Q: The target is 4'-phosphopantetheinyl transferase.

Target sequence: MLVRLSHPDGVVVGWRTVPETAGSGRTAEARVAGRHLLREALSLLGVADTGIRQRCEVCGGVDHGPLRSDDAAISVAYAPGVVVAAAAHARAIGIDVERDAGTLPGLDALFAPSPPPDAGGWTAIEAALKADGRGLRVDPATVVVADGRARVPDNDRTIAVHRVTGPAGYVVSLAIDPA

Starting binder: NVEFDLSKYSPDTRKKFEDLIRFGKKFQDQMGLTDESFKDDLRILAETAAKKNPVYGELLKEI

A: Every structure and effect on binding described here comes from computation, not experiment.

Q: What does the first step, Ser37Glu in the binder, do?

A: It is predicted to strengthen binding greatly, making this variant the incumbent. Neither side chain at this helix 2 position holds a steady target contact, so direct contacts don't explain the gain.

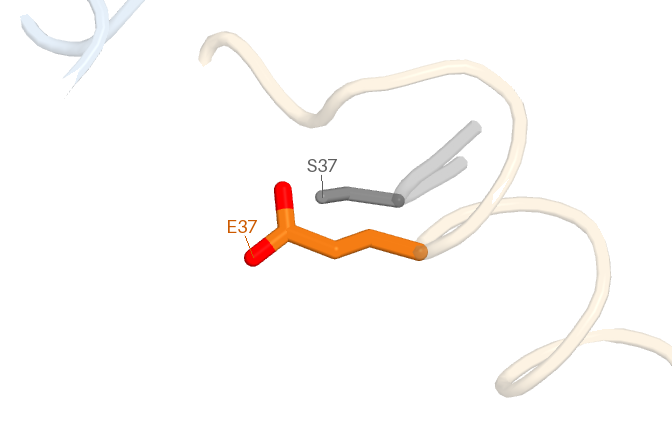
Ser37Glu, with the old side chain gray and the new orange; target residues, blue in close-ups, are too distant to appear. The close-ups each come from a single predicted structure, whose polar contacts are dashed; only those that persist from model to model count as bonds in the text.

Q: What about adding Arg22Lys and Gly32Asp?

A: The calculation favors the pair, and both stay. In the binder's loop, Asp32 trades a backbone hydrogen bond with target Gly65 for a salt bridge to target Arg31. In helix 1, Lys22 rests against target Pro105, whose backbone the arginine hydrogen-bonded. Either change could be responsible.

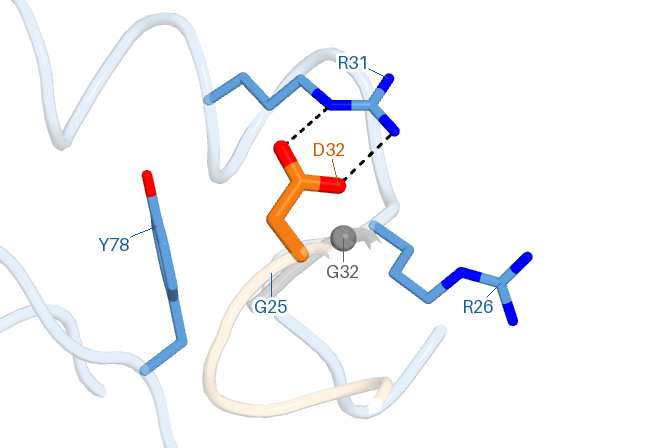
Gly32Asp near target Arg26 and Arg31, with the old binder laid onto the new pose.

Q: And Tyr56Val, in helix 3?

A: The modelled interaction gets much weaker, so tyrosine stays. Its ring lies against target Ala109, which the shorter valine hardly reaches, probably explaining the loss.

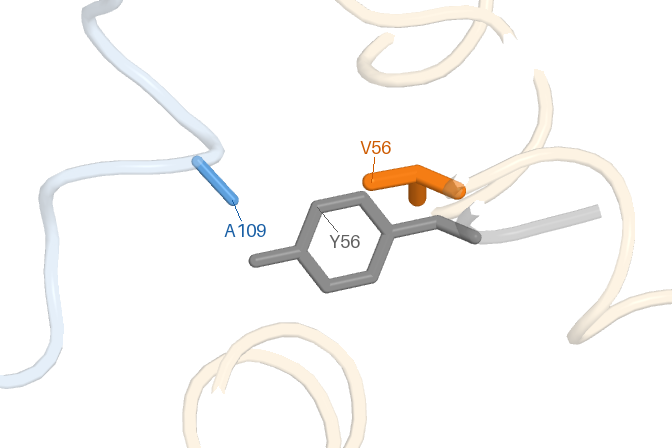
Tyr56Val beside target Ala109.

Q: How do Phe23Leu and Ile44Leu fare?

A: Predicted binding is about the same, and the incumbent stands. In helix 1, Leu23 keeps target Leu107 and adds Gly106, but loses the ring's reach to Leu110 and Trp122. In helix 2, Leu44 meets target Leu136 and Arg137, as isoleucine does.

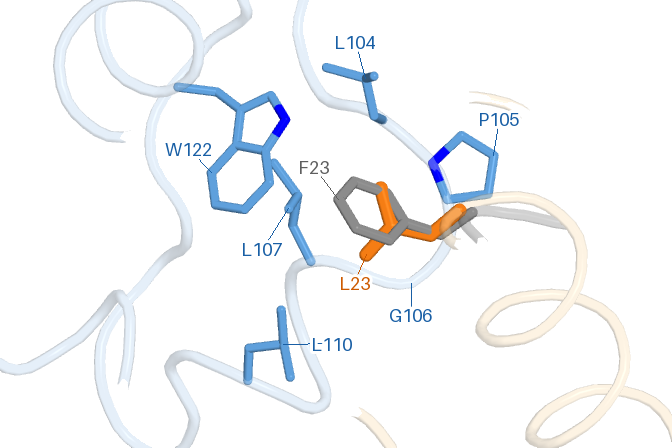
Phe23Leu among target Gly106, Leu107, Leu110 and Trp122.

Q: What of Phe27Lys, Asp32Gly and Asp41Leu together?

A: They are predicted to strengthen binding and are carried forward. In helix 1, Lys27 turns the ring's contact with target Glu126 into a salt bridge while still touching target Leu136. In helix 2, Leu41 offers that same leucine a nonpolar neighbour in place of a charge. Restoring Gly32 gives up the bridge to target Arg31. Better matched chemistry may outweigh that loss, though no change is isolated.

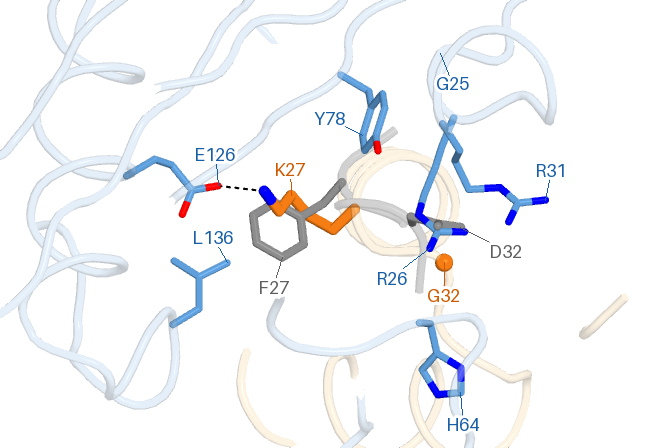
Asp32Gly and Phe27Lys with target Arg26, Arg31, Glu126 and Leu136.

Q: Next, Phe23Met with Ala49Ser?

A: The calculation shows no clear preference, so neither is kept. Flexible, nonpolar Met23 preserves the ring's contacts with target Leu107, Leu110 and Trp122. In helix 2, Ser49 is still small and sits against target Ala109, like alanine.

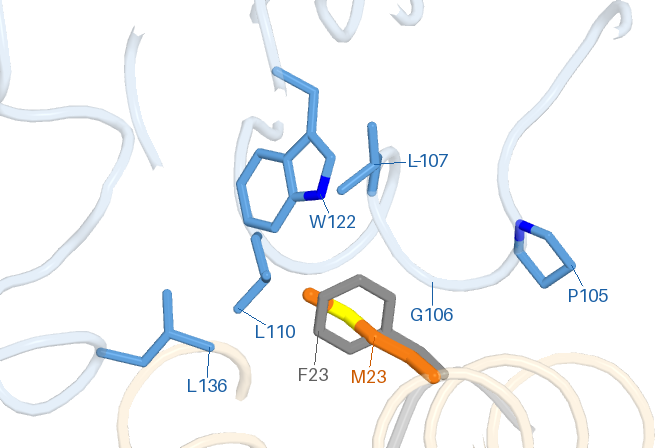
Phe23Met near target Leu107, Leu110 and Trp122.

Q: What happens with Gln30Arg, Gly32Lys and Ala49Val?

A: This step is disfavored by the calculation and dropped. In helix 1, Arg30 replaces a hydrogen bond to target Glu98 with a salt bridge, and Lys32 gains a bridge to target Asp63. Val49 reaches target Leu110, while binder Leu20 and Leu45 lose it. Disturbed nonpolar packing may cost more than the new bridges supply.

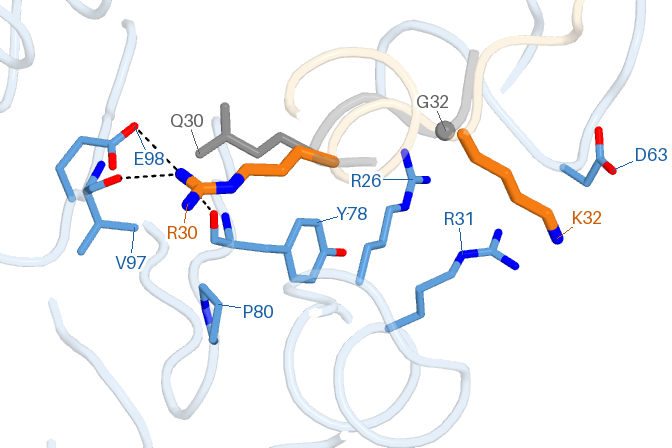
Gln30Arg and Gly32Lys with target Arg26, Asp63, Tyr78 and Glu98.

Q: And Met31Tyr alone, in helix 1?

A: The modelled interaction holds roughly level, and methionine stays. It only grazes target Arg26 and His64, whereas tyrosine hydrogen-bonds to target Glu126, without evident benefit.

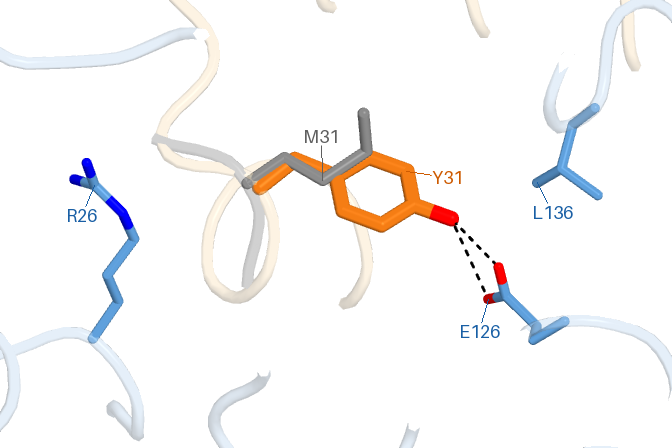
Met31Tyr near target Arg26, Glu126 and Leu136.

Q: How about Phe23Leu, Met31Ser and Lys52Arg?

A: Predicted binding hardly moves, leaving the incumbent in place. In helix 2, Arg52 reproduces lysine's salt bridge to target Asp139 and hydrogen bond to the target's Leu110 backbone, suggesting either long, positive side chain serves. Ser31 is as peripheral as methionine, and Leu23 again loses target Leu110 and Trp122.

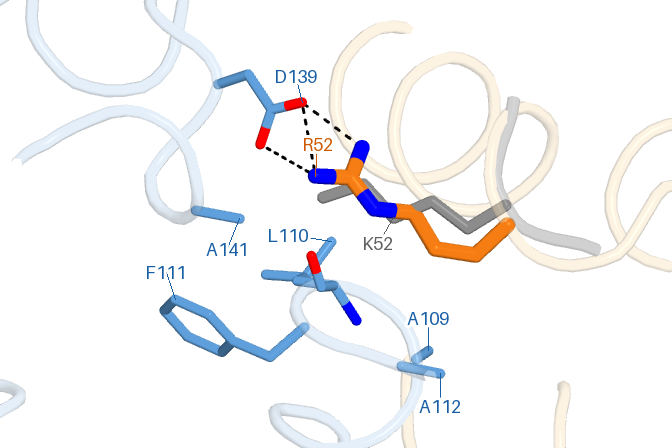
Lys52Arg with target Leu110, Ala112 and Asp139.

Q: What does Ala49Tyr do?

A: It is predicted to weaken binding sharply and is discarded. Where alanine fits against target Ala109, tyrosine hydrogen-bonds to target Asp139 and the Leu110 backbone. But the binder shifts, losing contacts such as its Asp29 hydrogen bond to target Ser24. The ring seems too bulky for the original fit.

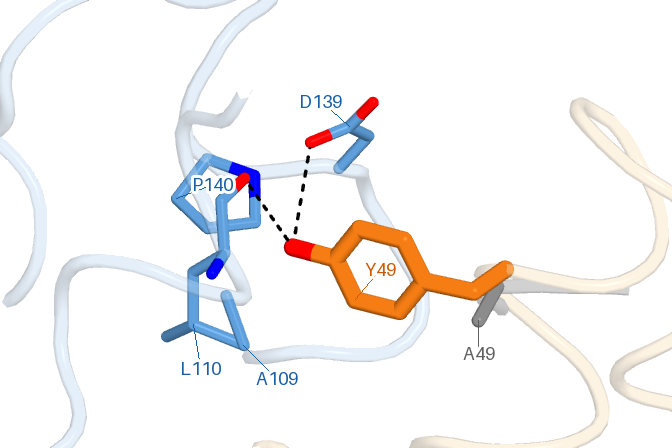
Ala49Tyr near target Ala109, Leu110 and Asp139, with the old binder laid onto the new pose.

Q: And Phe23Met, Lys27Asp and Met31Tyr?

A: The calculation strongly disfavors them, and none is kept. Asp27 puts a negative charge beside target Glu126, where lysine forms a salt bridge. Met23 retains the ring's partners, and Tyr31 now lies against target Lys130. Since those two changes are tolerated in earlier steps, repulsion is the likeliest cause.

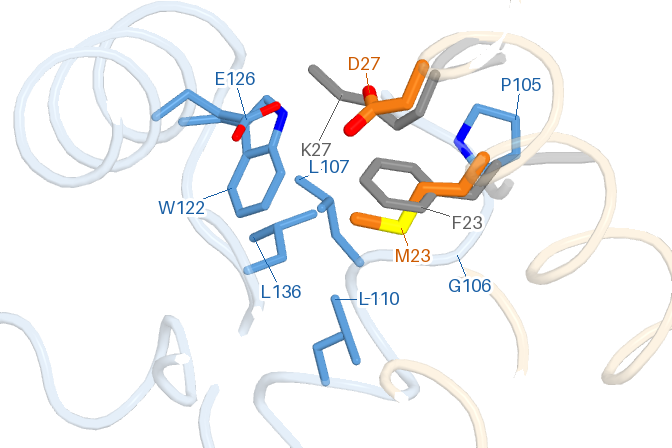
Phe23Met and Lys27Asp with target Leu107, Trp122 and Glu126.

Q: What follows from Asp29Thr with Tyr56Val?

A: The modelled interaction gets far weaker, so the incumbent remains. In helix 1, Thr29 lacks aspartate's hydrogen bonds to target Ser24 and the Gly25 backbone. Val56 loses target Ala109. Because Tyr56Val alone is already very costly, threonine's share is unclear.

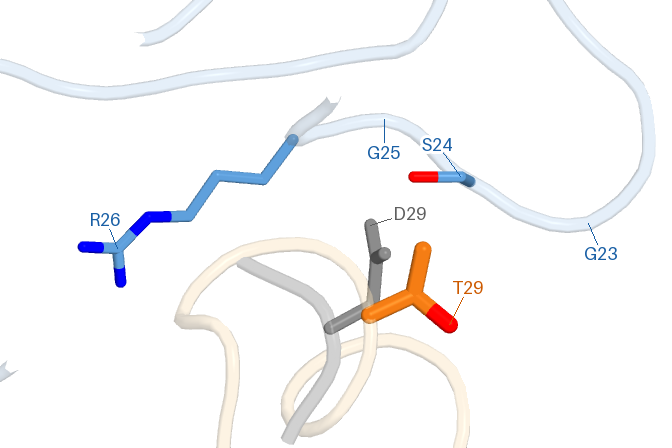
Asp29Thr beside target Ser24 and Gly25.

Q: How do Phe23Ile and Gln30Asp compare?

A: They are predicted to weaken binding and are set aside. Ile23 loses target Leu110 and Trp122. Asp30 still hydrogen-bonds to the target's Tyr78 backbone, but loses target Glu98 and sits near negative Asp96. Leucine at binder position 23 sheds the same contacts without clear cost, which points tentatively to the new charge.

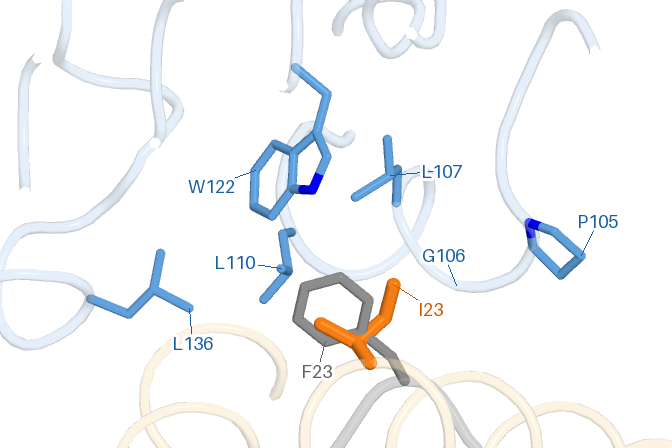
Phe23Ile among target Gly106, Leu107, Leu110 and Trp122.

Q: What about Lys27Ile?

A: Predicted binding is essentially unchanged, and lysine stays. Isoleucine keeps the contact with target Leu136 but cannot pair with target Glu126. That salt bridge therefore looks dispensable, at least when a nonpolar side chain takes its place.

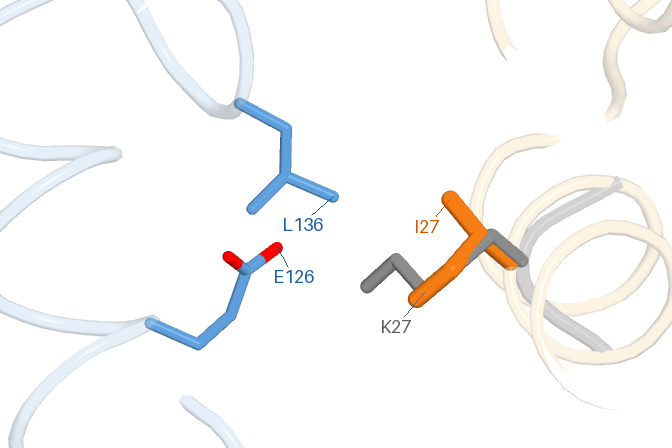
Lys27Ile beside target Glu126 and Leu136.

Q: And Ile44Trp with Thr48His, both in helix 2?

A: The pair is disfavored by the calculation and left out. Trp44 spreads beyond target Arg137 to cover Leu136 through Pro140, but His48 loses threonine's contact with target Leu110. Binder Leu20 also loses that leucine, and binder Lys52 its bridge to target Asp139. The wider coverage apparently fails to compensate.

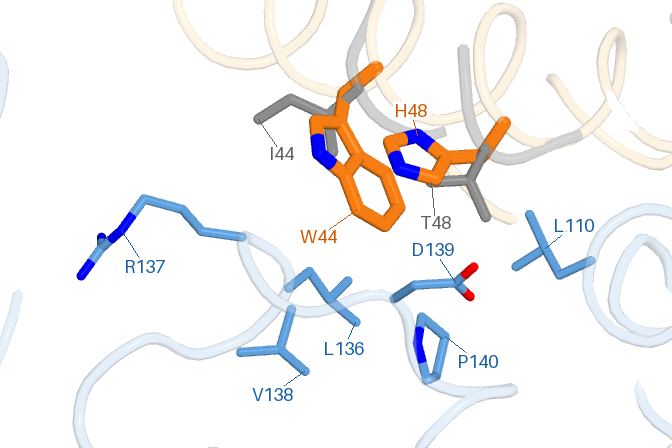
Ile44Trp and Thr48His with target Leu110 and Leu136 through Pro140.

Q: What do Lys27Asp and Ile44Glu do?

A: The modelled interaction gets weaker, and neither is adopted. Asp27 again faces the like charge of target Glu126, though it hydrogen-bonds to the target's Leu136 backbone. Despite its opposite charge, Glu44 only brushes target Arg137, against which isoleucine packs. The binder also shifts, and either change may contribute.

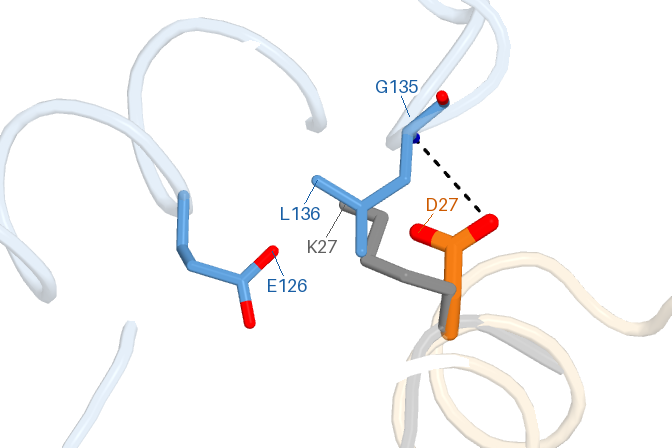
Lys27Asp near target Glu126, Gly135 and Leu136, with the old binder laid onto the new pose.

Q: Which design ranks best overall?

A: The incumbent from step five, predicted to bind far more strongly than the start. It carries Arg22Lys, Phe27Lys, Ser37Glu and Asp41Leu, with Gly32 restored.

Final binder: NVEFDLSKYSPDTRKKFEDLIKFGKKKQDQMGLTDEEFKDLLRILAETAAKKNPVYGELLKEI

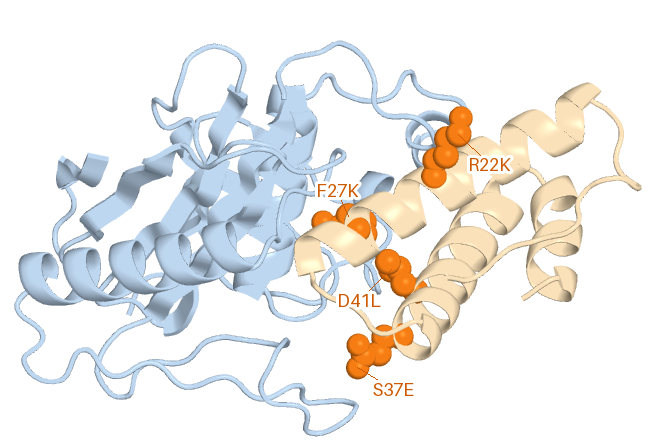
The final complex, with the target pale blue, the binder pale orange and side chains that differ from the start as orange spheres.

Q: So what does this target want from a binder?

A: The predictions favor nonpolar cover for target Leu107, Ala109, Leu110 and Trp122, supplied by binder Leu20, Phe23, Leu45, Thr48, Ala49 and Tyr56. Single changes argue for tyrosine's reach at binder position 56, a small residue at 49 and glutamate at 37, which hydrogen-bonds to target His64 in the final model. Binder position 23 appears to accept methionine or leucine too.

Around that patch, the favored binder sets Leu41 and lysine or isoleucine at 27 against target Leu136, and a long positive side chain at 52 against target Asp139. Its Asp29 hydrogen-bonds to target Ser24 and Gly25, and its Gln30 to target Tyr78 and Glu98.

The calculation disfavors a bulky ring at binder position 49, valine at 56, and combinations that put aspartate at 27 or 30 near the target's acidic residues. Extra contacts seem a poor trade when they loosen the packing around target Leu110.